# Side-chain substitutions in a minibinder against a sarcosine oxidase gamma subunit

The starting design is a 64-residue minibinder that lays two helices against a Rhodobacterales protein of the sarcosine oxidase gamma subunit family. The target sequence may represent a single domain of that protein.

Target sequence: MAEYRLTSEEFLNGYQAQFGPISLREISDICMVSMAVPLAEEQAVQKALKAGFGIDMPDIGQSQCAAPLDSRVLRMGLDQMFVLFPRAQNIGRAEQQIKTLMKSAVYTTDQSHNWVGLEISGPGCRSALERICPIDLHPERFAIDAVARTQMEHLGTIILCVDHETYWLFSASSSAKSFLHALETSIHNVQ

Starting design: SEELRRMYEQEMEELRQEYDSREADIMEIFRAGDPEEGQKQLDELDAYFLMKVLAIQKKYRELQ

The two are predicted to dock like this:
């Protein structure tokens, strides 16, 4: 059995905390797979995405939920997407399941062990994020399903709005504790 | 409901156990020195089990 299939995805031991109305928790039950679009193959990828996930390719900076695997497809740039889906839906190799759904139209890499995920939610969470993130998170500028790469306290971060006053944040797993500390500190400072 | 969630989790766990058993058999092909055949069968196994996962997902989505 390949060692990489057995890697734990709890970099913060299932962290969960409540700070008044703001909730912060580790996202530990999700698979993340990157999909790279081959040069000049956007139309083939769009067709494969429609066939495999039942969605159109999201615009850059947007994500879309899809019924297969209860997944969400994030479009990070012209030729890069991520797929997020529950670990409970993964039987076998997550990357290969996505490659199969896409009929090998994309280059896939399992990213689950490279990223720590945190969910921040509740009234005031946007104010905490804006203290440490340069992106304007006002709902008119960063609506539900919006996604971006940015920095939080010099840590490269993917930020995704999954619902009203609810954000998923991903940073390098090697920096998990620093990432958590930056968010805790900012939450404290807006209360 | 909690009963539907329990039934779903049971089916997924049974599927995972079946996958692990069949994957172990395929690993013997790698150990026998035929990595091309081993990889082919592993890819076929993953594709088959993806279909089973999607079928279970659909079943319980429709029961809710």
């Amino acid at each position: 059995m390949a060692e990489y299939r057995l890697t734990s995805e709890e970099f913060l031991n299932g962290y969960q905390a409540q700070f008044g109305p703001i909730s912060l928790r580790e996202i530990s039950d999700i698979c993340m797979v990157s999909m790279a679009v081959p040069l000049a193959e956007e139309q083939a990828v769009q067709k494969a995405l429609k066939a495999g996930f039942g969605i159109d390719m999201p615009d850059i900076g947007q994500s879309q939920c899809a019924a297969p695997l209860d997944s969400r497809v994030l479009r990070m740039g012209l030729d890069q997407m991520f797929v997020l889906f529950p670990r409970a839906q993964n039987i076998g190799r997550a990357e290969q399941q996505i490659k199969t759904l896409m009929k090998s139209a994309v280059y896939t890499t399992d990213q689950s062990h490279n990223w720590v995920g945190l969910e921040i939610s509740g009234p005031g969470c946007r104010s905490a994020l804006e203290r440490i993130c340069p992106i304007d998170l006002h709902p008119e500028r960063f609506a539900i399903d919006a996604v971006a790469r940015t920095q939080m306290e010099h840590l490269g971060t993917i930020i995704l709005c999954v619902d009203h006053e609810t954000y998923w944040l991903f940073s390098a797993s090697s920096s998990a504790k620093s990432f958590l500390h930056a968010l805790e500190t900012s939450i404290h400072n807006v209360q | 409901s909690e009963e539907l969630r329990r039934m779903y989790e049971q089916e997924m766990e049974e599927l995972r156990q079946e996958y692990d058993s069949r994957e172990a058999d395929i690993m013997e092909i790698f150990r026998a020195g035929d990595p091309e055949e081993g990889q082919k069968q592993l890819d076929e196994l993953d594709a088959y089990f993806l279909m089973k996962v999607l079928a279970i997902q659909k079943k319980y989505r429709e029961l809710q």

The binder's first helix runs along the target loop from Gln89 to Gly92 and forms salt bridges with target Arg5. Its second helix meets target Arg93, the helical surface from Gln96 to Leu101, and the loop from Ala67 to Asp70. Both helices place hydrophobic side chains around target Ile91.

All structures and binding effects described here are computed, not measured. Each mutant is made from, and compared with, the best design so far, called the template. Substitutions always refer to the binder.

1. The substitution p.Leu42Phe replaces a second-helix leucine that rests against target Arg93. It is predicted to be strongly unfavorable for binding. No reliable bound structure emerges, so new contacts cannot be assigned, but the rigid ring may fit poorly beside the arginine.

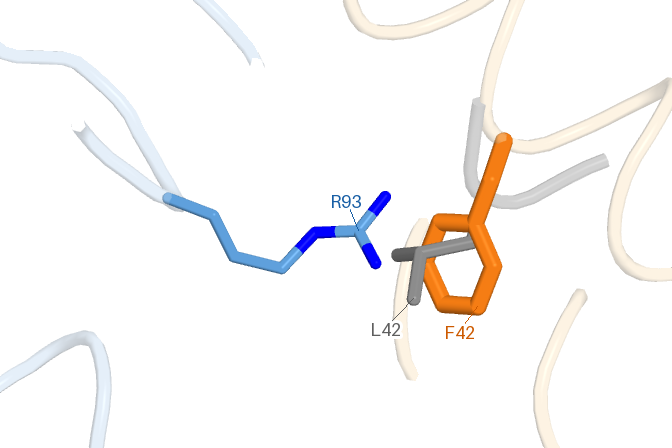
Close-up of p.Leu42Phe beside target Arg93, with the old side chain in gray, the new one in orange and the target residue in blue. These views use one predicted model apiece and draw its polar contacts as dashes; the discussion ignores those that don't recur across predictions.

2. In p.Asp43Thr, the neighboring aspartate, which forms a salt bridge with target Arg93, becomes threonine. The computed verdict is a large loss. The mutant cannot be placed on the target with confidence. A neutral threonine cannot supply the charge pair, and its β-branched side chain suits a helix poorly; either could contribute.

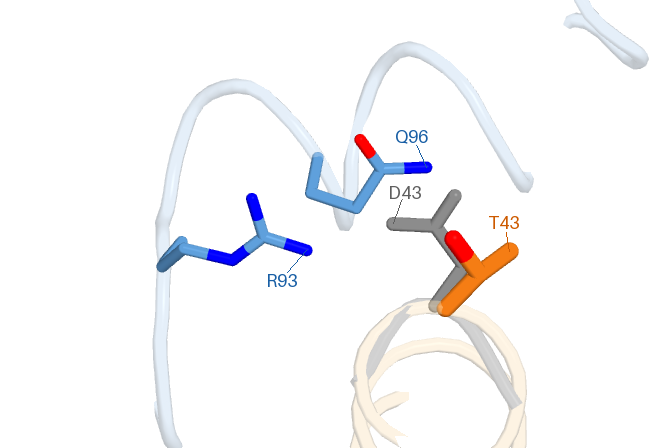
The p.Asp43Thr mutant laid onto the template's pose, with target Arg93 and Gln96.

3. The substitution p.Val53Leu lengthens a second-helix side chain that touches target Ile91. This mutant is dropped, as it is predicted to bind worse. Its bound arrangement is uncertain. Both residues are hydrophobic, which suggests a problem of shape, with leucine reaching too far for the space valine occupies.

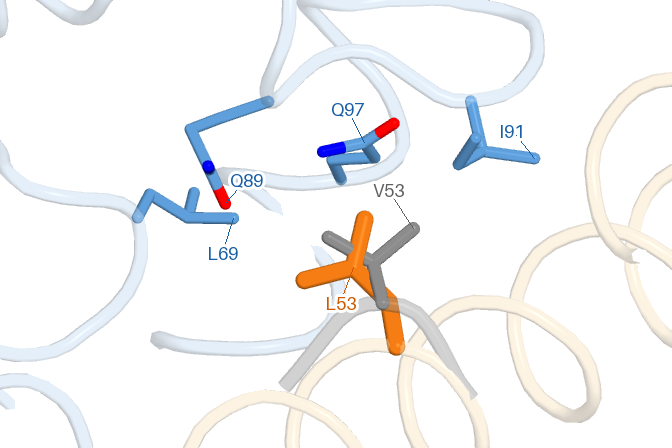
Close-up of p.Val53Leu with target Leu69, Gln89, Ile91 and Gln97.

4. Binder Phe49, one helical turn away, also lies against target Ile91, and p.Phe49Trp enlarges its ring system. The prediction is highly unfavorable for binding. No dependable complex is obtained, possibly because the indole is too bulky to sit beside the target loop.

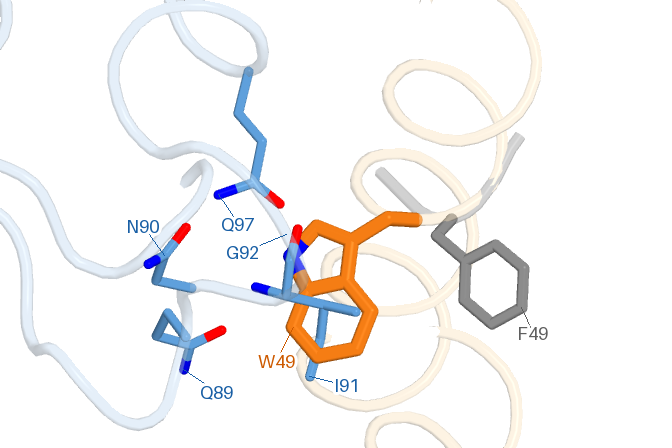
The p.Phe49Trp mutant laid onto the template's pose, with target Gln89, Asn90, Ile91, Gly92 and Gln97.

5. The substitution p.Gln57Glu alters a second-helix glutamine that hydrogen-bonds to target Asp70 and the backbone of target Ala67 and Leu69, while lying against Pro68 and Leu69 in that loop. The predicted verdict is a heavy loss, and the binding mode is unresolved. Glutamate keeps the shape but lacks the amide's hydrogen-bond donor, and its charge probably repels target Asp70.

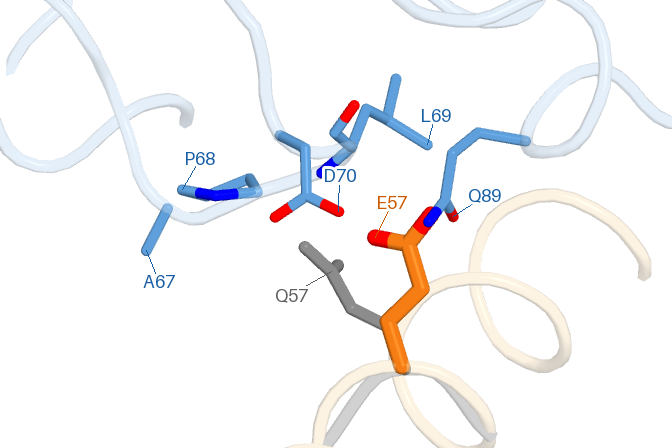
The p.Gln57Glu mutant laid onto the template's pose, with target Ala67, Pro68, Leu69, Asp70 and Gln89.

6. On the first helix, p.Leu15Ile exchanges a leucine touching target Ile91 for its isomer. The mutant shows neither gain nor loss in predicted binding, and the template is retained. Isoleucine makes the same contact, so the position of the branch appears to matter little here.

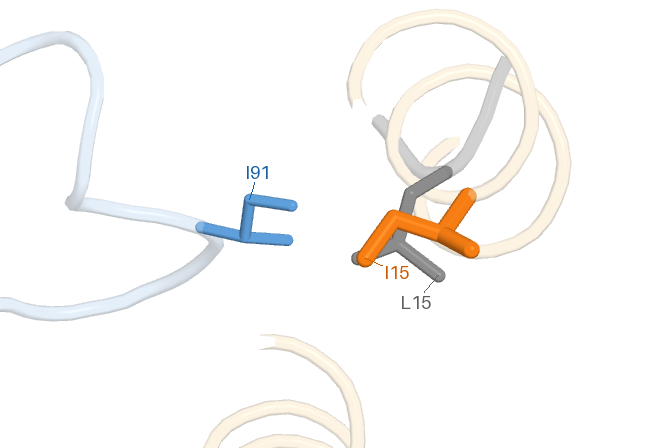
Close-up of p.Leu15Ile with target Ile91.

7. The substitution p.Met12Trp replaces a first-helix methionine lying across target Gln89 and Ile91. It is computed to be very unfavorable for binding. The mutant has no trustworthy placement on the target. A flexible methionine can follow the contour of the loop, whereas a broad, rigid indole probably cannot.

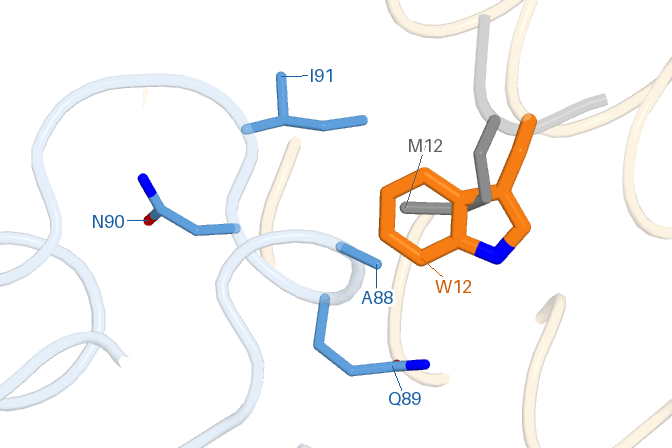
Close-up of p.Met12Trp with target Ala88, Gln89, Asn90 and Ile91.

8. In p.Tyr8Lys, lysine replaces a first-helix tyrosine that hydrogen-bonds to target Gln89. The computed verdict is a gain, and this mutant becomes the template. Lys8 forms a salt bridge with target Asp70, and binder Phe30 comes to rest on target Met1. The charge pair may help, although the benefit could equally come from removing a bulky ring at the edge of the interface.

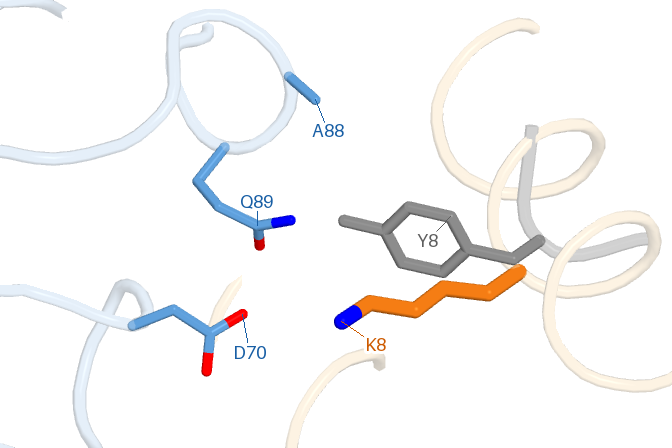
Close-up of p.Tyr8Lys with target Asp70, Ala88 and Gln89.

9. The substitution p.Met12Leu puts a shorter, branched residue in place of the methionine on target Gln89 and Ile91. The mutant is expected to bind about equally well and is not carried forward. Leu12 only grazes target Ala88, Gln89 and Ile91, and binder Phe30 leaves target Met1. The full reach of methionine thus seems unnecessary.

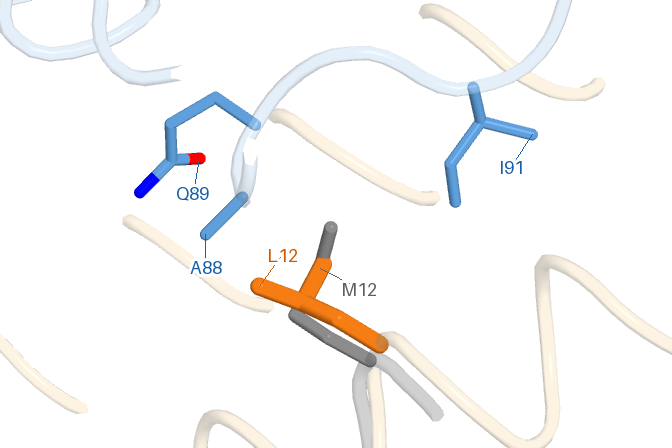
Close-up of p.Met12Leu with target Ala88, Gln89 and Ile91.

10. With p.Phe49Asn, the ring against target Ile91 gives way to a small polar amide. This is predicted to be markedly unfavorable for binding. No convincing bound structure results. Asparagine may be costly to bury beside a hydrophobic residue without hydrogen-bond partners, and it is also a poor helix former.

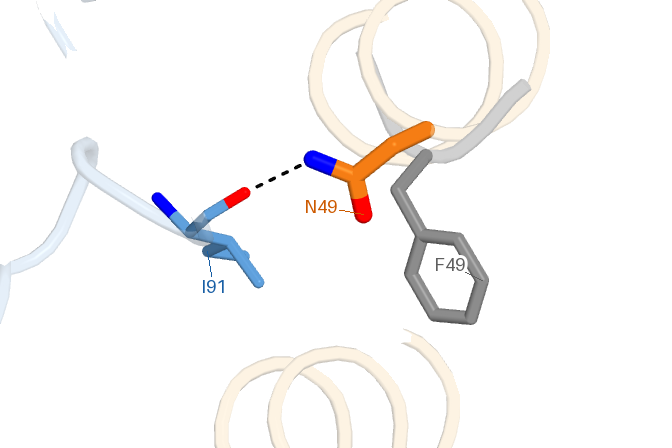
Close-up of p.Phe49Asn with target Ile91.

11. The substitution p.Ala47Glu extends a second-helix alanine that only brushes target Thr100. The predicted verdict is a gain, and Glu47 joins Lys8 in the template. The glutamate now lies against target Thr100, and its longer reach may account for the improvement. The contacts explain this only partly, since binder Leu42 and Asp43 both disengage from target Arg93, and binder Phe30 from target Met1.

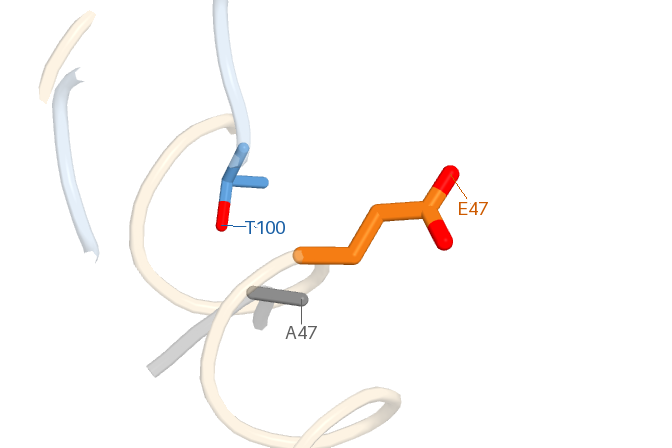
Close-up of p.Ala47Glu with target Thr100.

12. In p.Arg16Phe, phenylalanine replaces a first-helix arginine that hydrogen-bonds to the backbone of target Asn90 and leans on target Ile91. The mutant is dropped, with far worse predicted binding. Its position on the target is uncertain. Arginine combines a flexible nonpolar stem with a hydrogen-donating tip, and a phenyl ring probably cannot serve both roles.

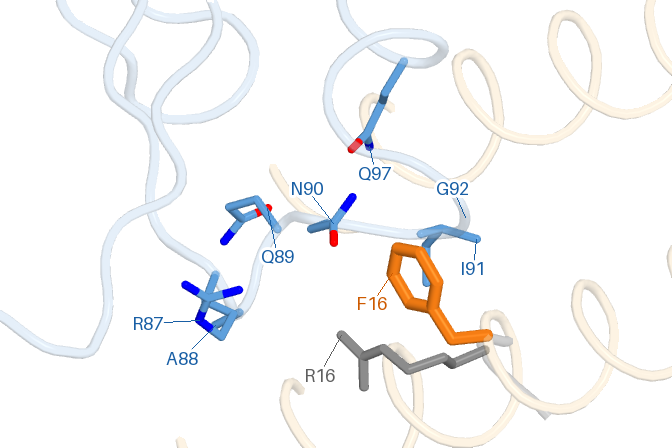
The p.Arg16Phe mutant laid onto the template's pose, with target Arg87 through Gly92 and Gln97.

13. The substitution p.Phe49Ala cuts the side chain on target Ile91 back to a methyl group. It is predicted to be favorable for binding and enters the template. Ala49 scarcely reaches target Ile91, binder Asp20 regains a salt bridge with target Arg5, and binder Gln57 loses contact with target Pro68. A small, nonpolar, helix-favoring residue may let the binder settle better, without the bulk of tryptophan or the polarity of asparagine.

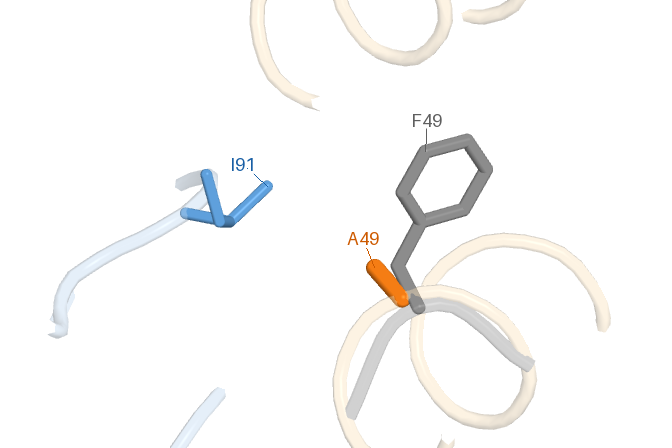
Close-up of p.Phe49Ala with target Ile91.

14. With p.Gln57Arg, a longer, positive residue replaces the glutamine bonded to target Ala67, Leu69 and Asp70. The computed verdict is a large loss. Arg57 keeps the backbone bond to target Ala67, touches target Leu69, Asp70 and Gln89, and forms a salt bridge with that aspartate. However, the backbone bond to target Leu69 disappears, as does the contact of binder Leu54 with that residue. Complementary charge apparently cannot make up for the close fit of glutamine.

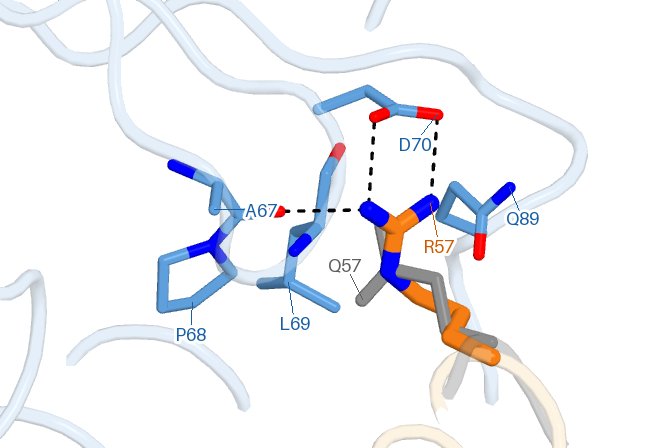
Close-up of p.Gln57Arg with target Ala67, Pro68, Leu69, Asp70 and Gln89.

15. The substitution p.Met12Val shortens the side chain spanning target Gln89 and Ile91. The mutant brings no clear gain or loss in modelled binding, so methionine stays. Val12 touches only target Ile91. Binder Glu9 now meets target Ala88 and binder Gln57 hydrogen-bonds to target Gln89, while binder Asp20 loses its bridge to target Arg5. Position 12 seems to accept various aliphatic residues of modest size.

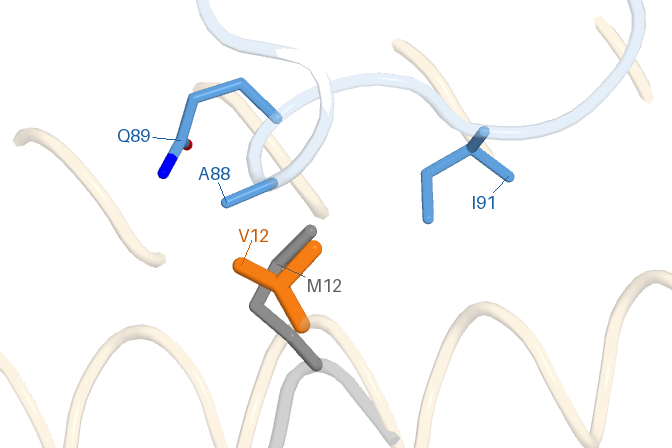
Close-up of p.Met12Val with target Ala88, Gln89 and Ile91.

16. In p.Tyr19Ile, isoleucine replaces the first-helix tyrosine covering target Ile91 and Gly92. The substitution is predicted to be strongly unfavorable for binding. Ile19 retains target Ile91 but no longer reaches Gly92, while binder Glu47 regains contact with target Thr100 and binder Gln57 bonds to target Gln89. A flat ring probably covers the exposed backbone at glycine in a way that a short, branched side chain cannot.

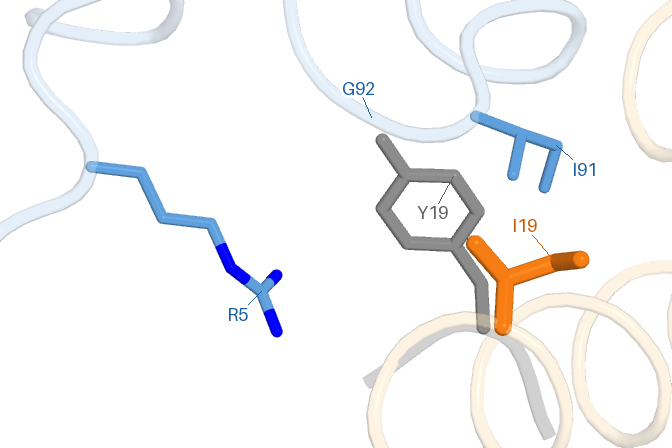
Close-up of p.Tyr19Ile with target Arg5, Ile91 and Gly92.

17. The substitution p.Lys8Thr removes a lysine that, in this template, makes only glancing contact with target Asp70 and Gln89. The predicted verdict is neutral, and lysine is retained. Thr8 has no persistent partner on the target, while binder Gln57 gains a hydrogen bond to target Gln89. This suggests that the earlier gain at position 8 may owe more to removing tyrosine than to adding a salt bridge.

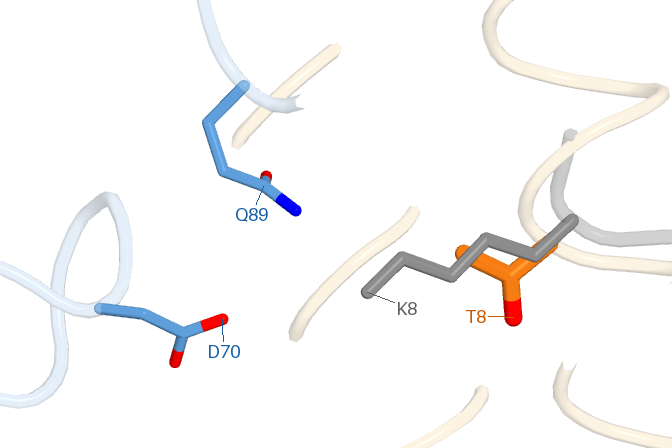
Close-up of p.Lys8Thr with target Asp70 and Gln89.

The best design overall is mutant 13, which carries p.Tyr8Lys, p.Ala47Glu and p.Phe49Ala. It is predicted to bind far better than the starting design, and its interface is modelled with confidence.

Final design: SEELRRMKEQEMEELRQEYDSREADIMEIFRAGDPEEGQKQLDELDEYALMKVLAIQKKYRELQ

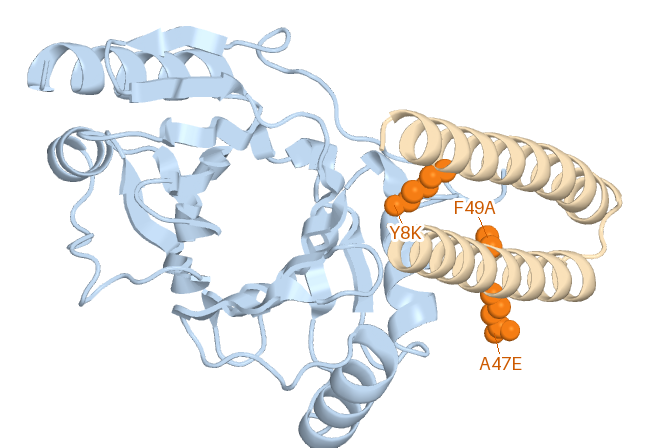
The whole final complex, with the target in pale blue, the binder in pale orange and the side chains that differ from the start as orange spheres.

The predictions favor a binder that surrounds target Ile91 with nonpolar surface without crowding it. On the binder, this means methionine, leucine or valine at position 12, leucine or isoleucine at 15, valine at 53 and alanine at 49. Tyr19 extends that cover to target Gly92, and Arg16 adds a hydrogen bond to the loop backbone, at target Ala88 in the final complex. The second anchor is binder Gln57, whose neutral amide suits the target's Ala67 to Asp70 loop better than either charged replacement.

Around these anchors, binder Leu50 rests on target Thr100 and Leu101, binder Leu54 on target Pro68 and Leu69, binder Asp46 on target Gln96 and binder Met27 on target Met1, while binder Asp20 pairs with target Arg5. None of these positions is tested by substitution. At the periphery, the predictions favor glutamate over alanine at binder position 47 and accept lysine or threonine at 8.

The computed results argue against tryptophan at binder position 12 or 49, asparagine at 49, leucine at 53, phenylalanine at 16, isoleucine at 19, and glutamate or arginine at 57. Phenylalanine at 42 and threonine at 43 are also disfavored in the starting design, even though the final one does without the contacts from those positions to target Arg93.